User: How does this nanobody sit on its target, a bacterial twitching motility protein?

Target: MRKQEIDQILSQMLYAFDNVSDLNITVGKPFQVENSGQLVKVPLKPAISTITPFQSERLALNLINGDRRLTETLIKEGSCDLSYELDSGERFRVNIFSQSGNYSIVLRKLATDIPTIEQLNLPEAFGKMALEKMALFS

Starting nanobody: QVQLVESGGGLVQAGGSLRLSCAASGSISIIYLMGWYRQAPGKQRDFLAVILPTGRTDYADSVKGRFTISRDNAKNTAYLQMNSLKVEDTAVYYCAAIKSYKTLDWYWGQGTQVTVSS

Expert: Numbering runs sequentially along each chain. CDR1 meets the target helix around D7, CDR2 touches target Y15 and I117, and CDR3 reaches target S88 and G89. Binder Y37, R45 and F47 hydrogen-bond to the target backbone from P123 to F126. All structures and outcomes here are computed, with no experiment behind them.

User: Binder Y32 touches target I114 and bonds to P115's backbone, while binder V50 meets target I117 and L122. Would you expect Y32E+V50Y to loosen the hold?

Expert: Yes, the predicted hold loosens greatly, with no reliable pose. Charge beside a greasy patch or added bulk could be responsible.

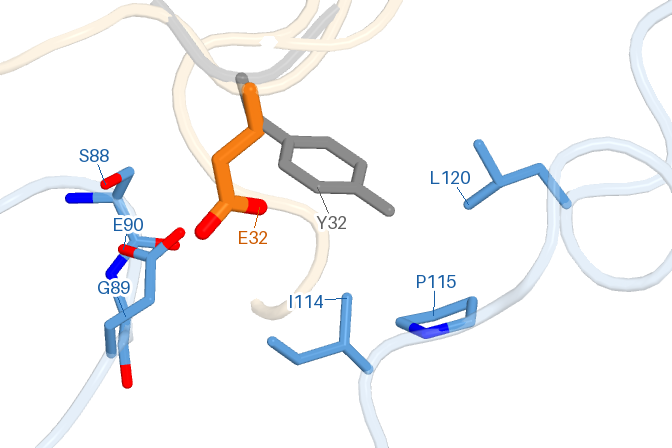
Y32E laid onto the earlier pose near target I114 and P115, with the old side chain gray, the new orange and target residues blue. In every panel, a dashed line is a polar contact in that particular model; some don't hold up in repeat predictions, and the text doesn't count them.

User: Binder L52 rests on target I117, and binder L104 grazes target L120. Does it bind better with L52F+L104T?

Expert: No, predicted binding is worse. The placement is uncertain, so contacts cannot explain why.

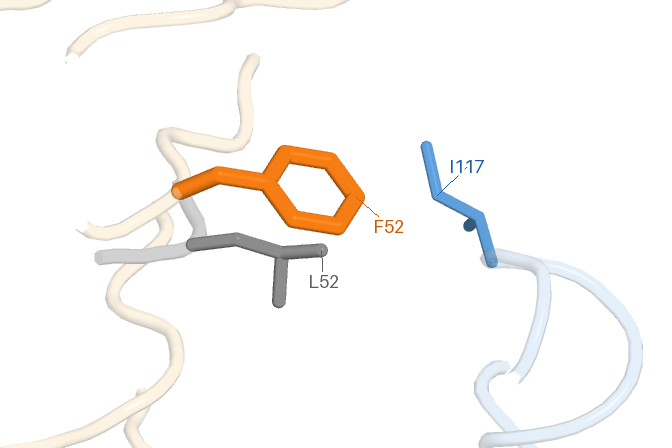
L52F near target I117.

User: Quick question: binder L52 and D58 both touch target I117, so does L52T+D58E improve binding?

Expert: No, it is predicted to bind far worse, without a dependable pose. Threonine may cover I117 poorly, though either change could matter.

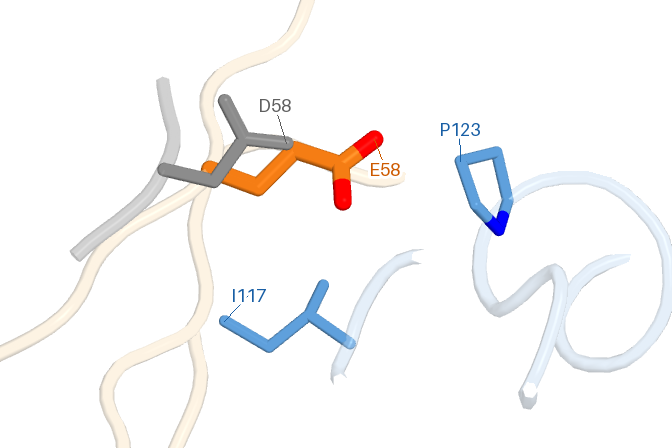
D58E near target I117 and P123.

User: Binder V50 touches target I117 and L122, and binder K102 salt-bridges target E85. Would you expect V50W+K102W to weaken the grip?

Expert: Yes, the modelled grip weakens sharply and the pose is unresolved. Tryptophan cannot form that salt bridge and may crowd position 50.

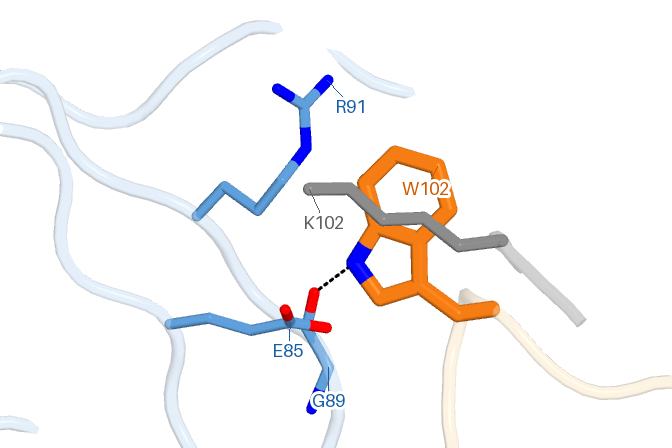
K102W near target E85, G89 and R91.

User: Binder W106 lies against target L122, F126 and M134. Is binding better with W106Y?

Expert: No, computed binding is worse, with no trustworthy placement. The smaller, more polar ring probably covers this hydrophobic patch less well.

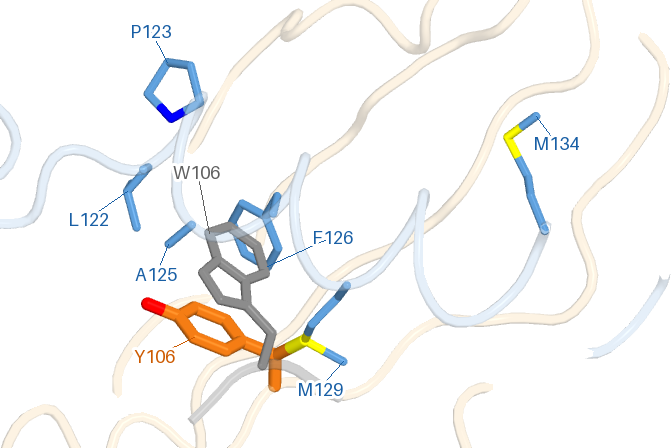
W106Y near target L122, F126 and M134.

User: Binder I28's backbone bonds to target Q4, and binder K102 pairs with target E85. Does I28T+K102R help?

Expert: Yes, predicted binding goes up, and this mutant becomes the baseline. T28 hydrogen-bonds to target D7 and D87, and binder S29 gains bonds to target S88. R102 lies against target G89 and R91 but loses the salt bridge. A hydroxyl plausibly suits those acidic residues, though neither change is tested alone.

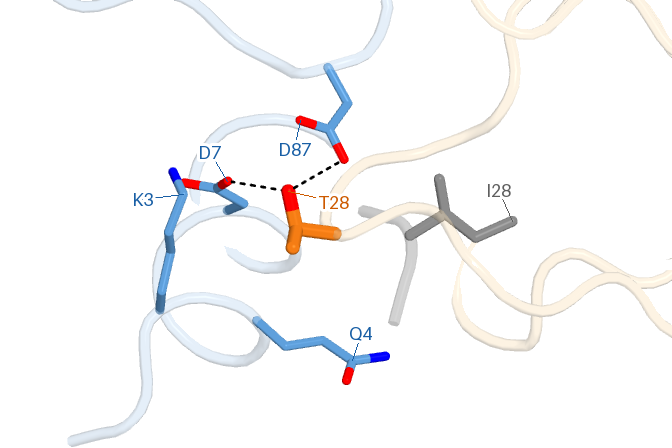
I28T near target Q4, D7 and D87.

User: Binder P53 touches target Y15, while binder Y101 spans target G89, E90, I114 and P115 and bonds to T112. Would you expect P53M+Y101H to loosen the hold?

Expert: Yes, it loosens in the prediction. M53 keeps Y15, and H101 bonds to target S88 and E90 instead of T112. The contacts don't explain the decline, though losing proline may relax CDR2.

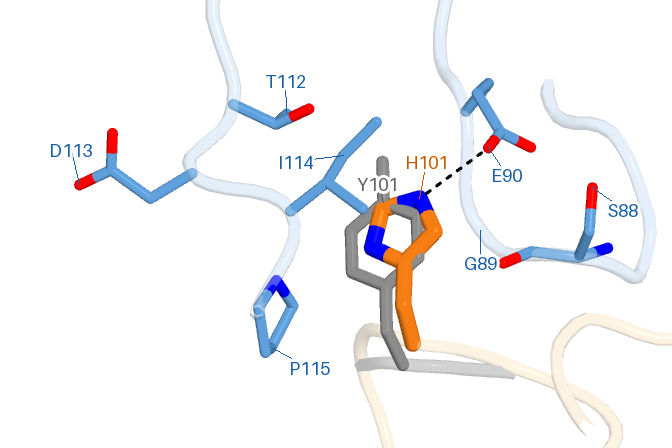
Y101H near target S88, E90 and T112.

User: Binder S29 bonds to target S88. Binder Y32 touches target I114 and L120 and bonds to P115. Does it bind better with S29D+Y32F?

Expert: No, far worse by prediction, and no pose is convincing. Aspartate might be repelled by target D7 and D87.

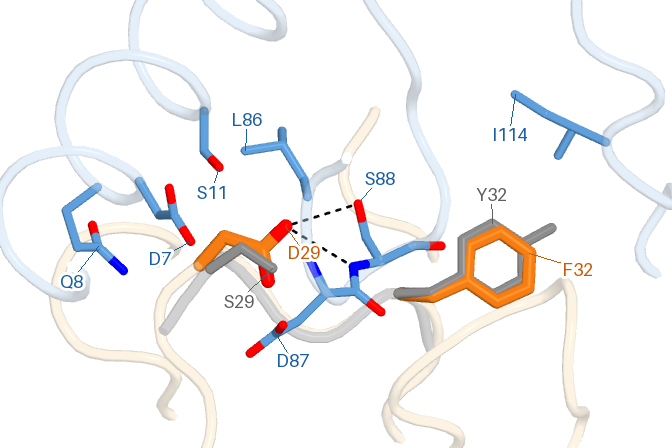
S29D+Y32F near target D7, D87, S88 and I114.

User: Quick question: binder L33 sits against target L122, so does L33Y improve binding?

Expert: No, modelled binding falls steeply. Y33 keeps L122, adds target L120 and bonds to P115's backbone, but binder T28 loses target Q4 and D7. The ring may push CDR1 out of place.

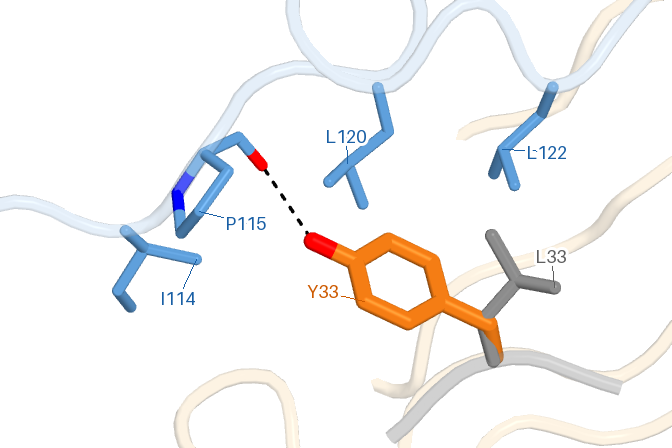
L33Y near target P115, L120 and L122.

User: Binder Y32 still bonds to target P115, and binder S100 touches target S88. Would you expect Y32F+S100N to weaken the grip?

Expert: No, the predicted grip tightens, making this the baseline. F32 loses that bond but nestles against target I114, P115 and L120, a nonpolar surface. N100's amide reaches target D87's backbone. Either could help, and S29D now looks the likelier problem in the earlier pair.

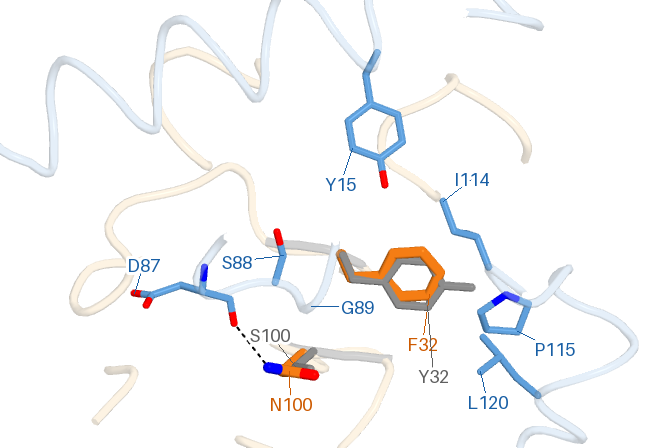
Y32F+S100N near target D87, S88, I114 and P115.

User: Binder S29 touches target L86 and bonds to S88, and binder P53 meets target Y15. Is binding better with S29R+P53Y?

Expert: No, it is predicted to be much worse, with no credible pose. Either larger side chain might crowd its site.

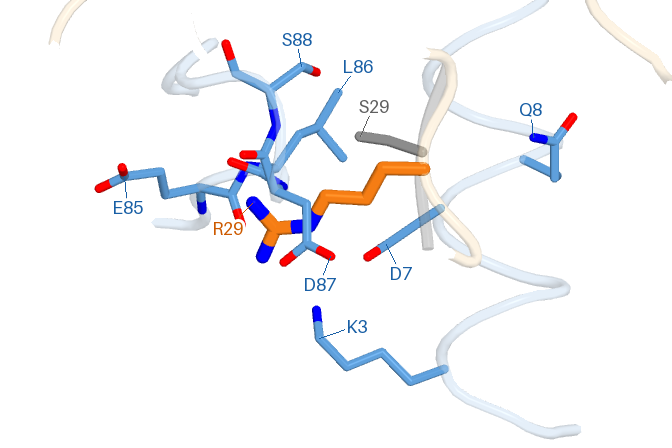
S29R laid onto the earlier pose near target D7, L86 and S88.

User: Does S29T alone help, at that same spot beside target L86 and S88?

Expert: No, computed binding is worse. T29 keeps one bond to S88 and leans toward target D7 and S11, while binder T28 loses bonds to target D7 and D87. Even an extra methyl seems to disturb this network.

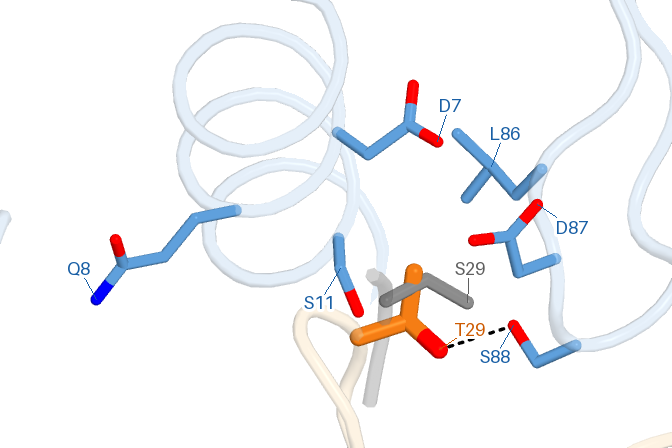
S29T near target D7, S11 and S88.

User: Binder Y101 contacts target S88 through E90, plus T112, I114 and P115. Would you expect Y101V to loosen the hold?

Expert: No, the modelled hold tightens, and this mutant is carried forward. V101 keeps the backbone bond to S88 and touches G89 and E90, giving up the rest. Binder K99 now reaches target S88. A smaller residue may let the loops settle, but the contacts offer no clear explanation.

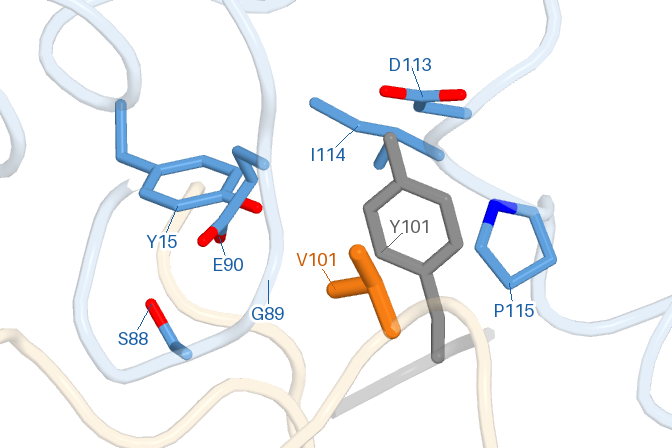
Y101V near target S88, G89 and E90.

User: Binder L52 rests on target I117. Does it bind better with L52F alone?

Expert: No, the prediction is worse. F52 leaves I117 and only brushes target I114, while binder L33 and V50 lose target L122. The ring probably disrupts the neighboring packing.

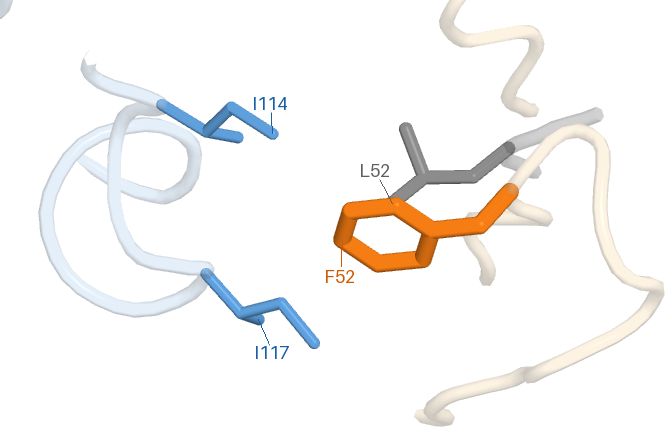
L52F near target I114 and I117.

User: Quick question: with binder L33 on target L122 and binder L52 on target I117, does L33F+L52F improve binding?

Expert: No, predicted binding drops heavily. F52 keeps I117, but F33 trades L122 for target P115 and L120, and binder Y37 loses target F126. Two rings may be too bulky here.

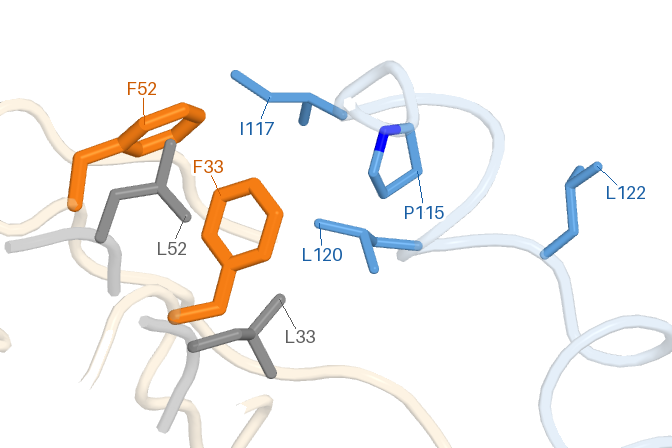
L33F+L52F near target P115, I117, L120 and L122.

User: Binder R102 now salt-bridges target E85, and binder L104 touches target L120. Would you expect R102N+L104Y to weaken the grip?

Expert: Yes, the computed grip is far weaker, and the pose shifts. N102 keeps only a bond to target G89's backbone. Y104 spreads onto target P115 and M134, while binder F32 and L33 lose hydrophobic contacts. Lost charge, added bulk or both could be responsible.

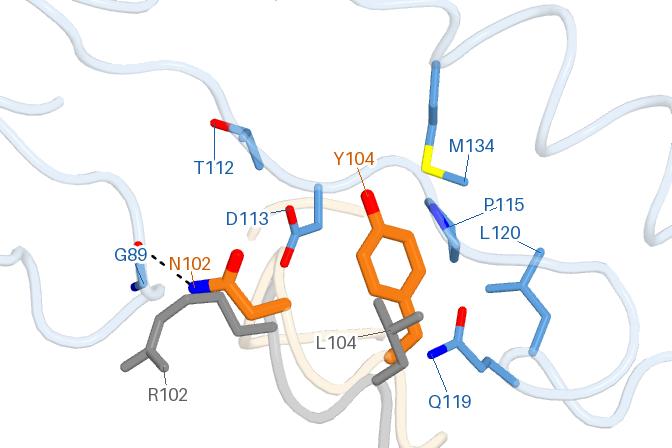
R102N+L104Y near target G89, P115, L120 and M134.

User: Is binding better with L33F alone, replacing the binder leucine against target L122?

Expert: No, far worse in the model. F33 moves to target L120, which binder L104 loses, and binder F32 loses target P115. As with tyrosine, a ring here appears to displace its neighbors.

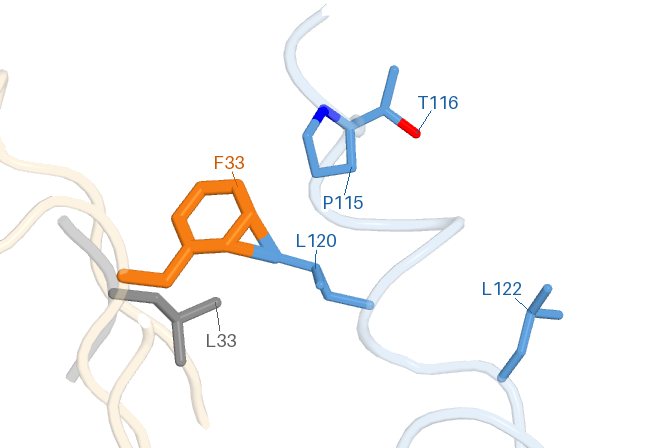
L33F near target P115, L120 and L122.

User: Which design comes out best overall?

Expert: The one carrying I28T+Y32F+S100N+Y101V+K102R. It is predicted to bind far better than the start, with a confidently modelled interface.

Final nanobody: QVQLVESGGGLVQAGGSLRLSCAASGSTSIIFLMGWYRQAPGKQRDFLAVILPTGRTDYADSVKGRFTISRDNAKNTAYLQMNSLKVEDTAVYYCAAIKNVRTLDWYWGQGTQVTVSS

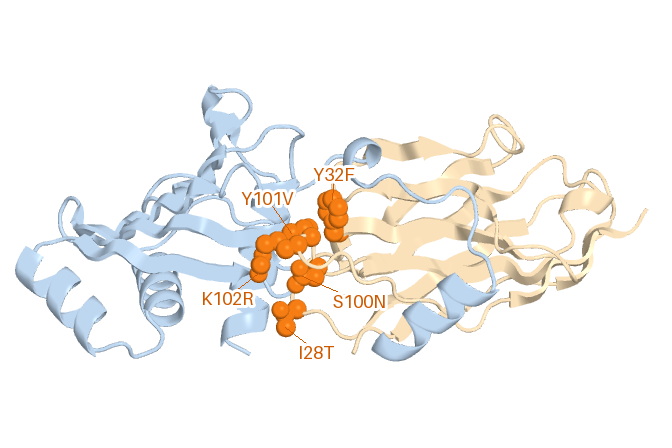
The final complex, with the target pale blue, the binder pale orange and changed side chains as orange spheres.

User: What does this target want from a binder?

Expert: The predictions favor small hydroxyl residues at binder 28 and 29, facing target D7, D87 and S88. They favor a hydrophobic surface against target I114 through M134, built from binder F32, L33, V50, L52 and W106. In CDR3, valine beats tyrosine at 101, and the best design has asparagine at 100 and a positive residue at 102 near target E85, though those two are never isolated. The framework bonds from binder Y37, R45 and F47 persist, but no mutant tests them.

The predictions argue against rings at binder 33, phenylalanine at 52, threonine at 29 and tyrosine at 106. Charge at 29 or 32, bulk at 50 and replacing P53 also fare poorly, but only in paired changes. Extra contacts at one position seem to count for little when they displace its neighbors.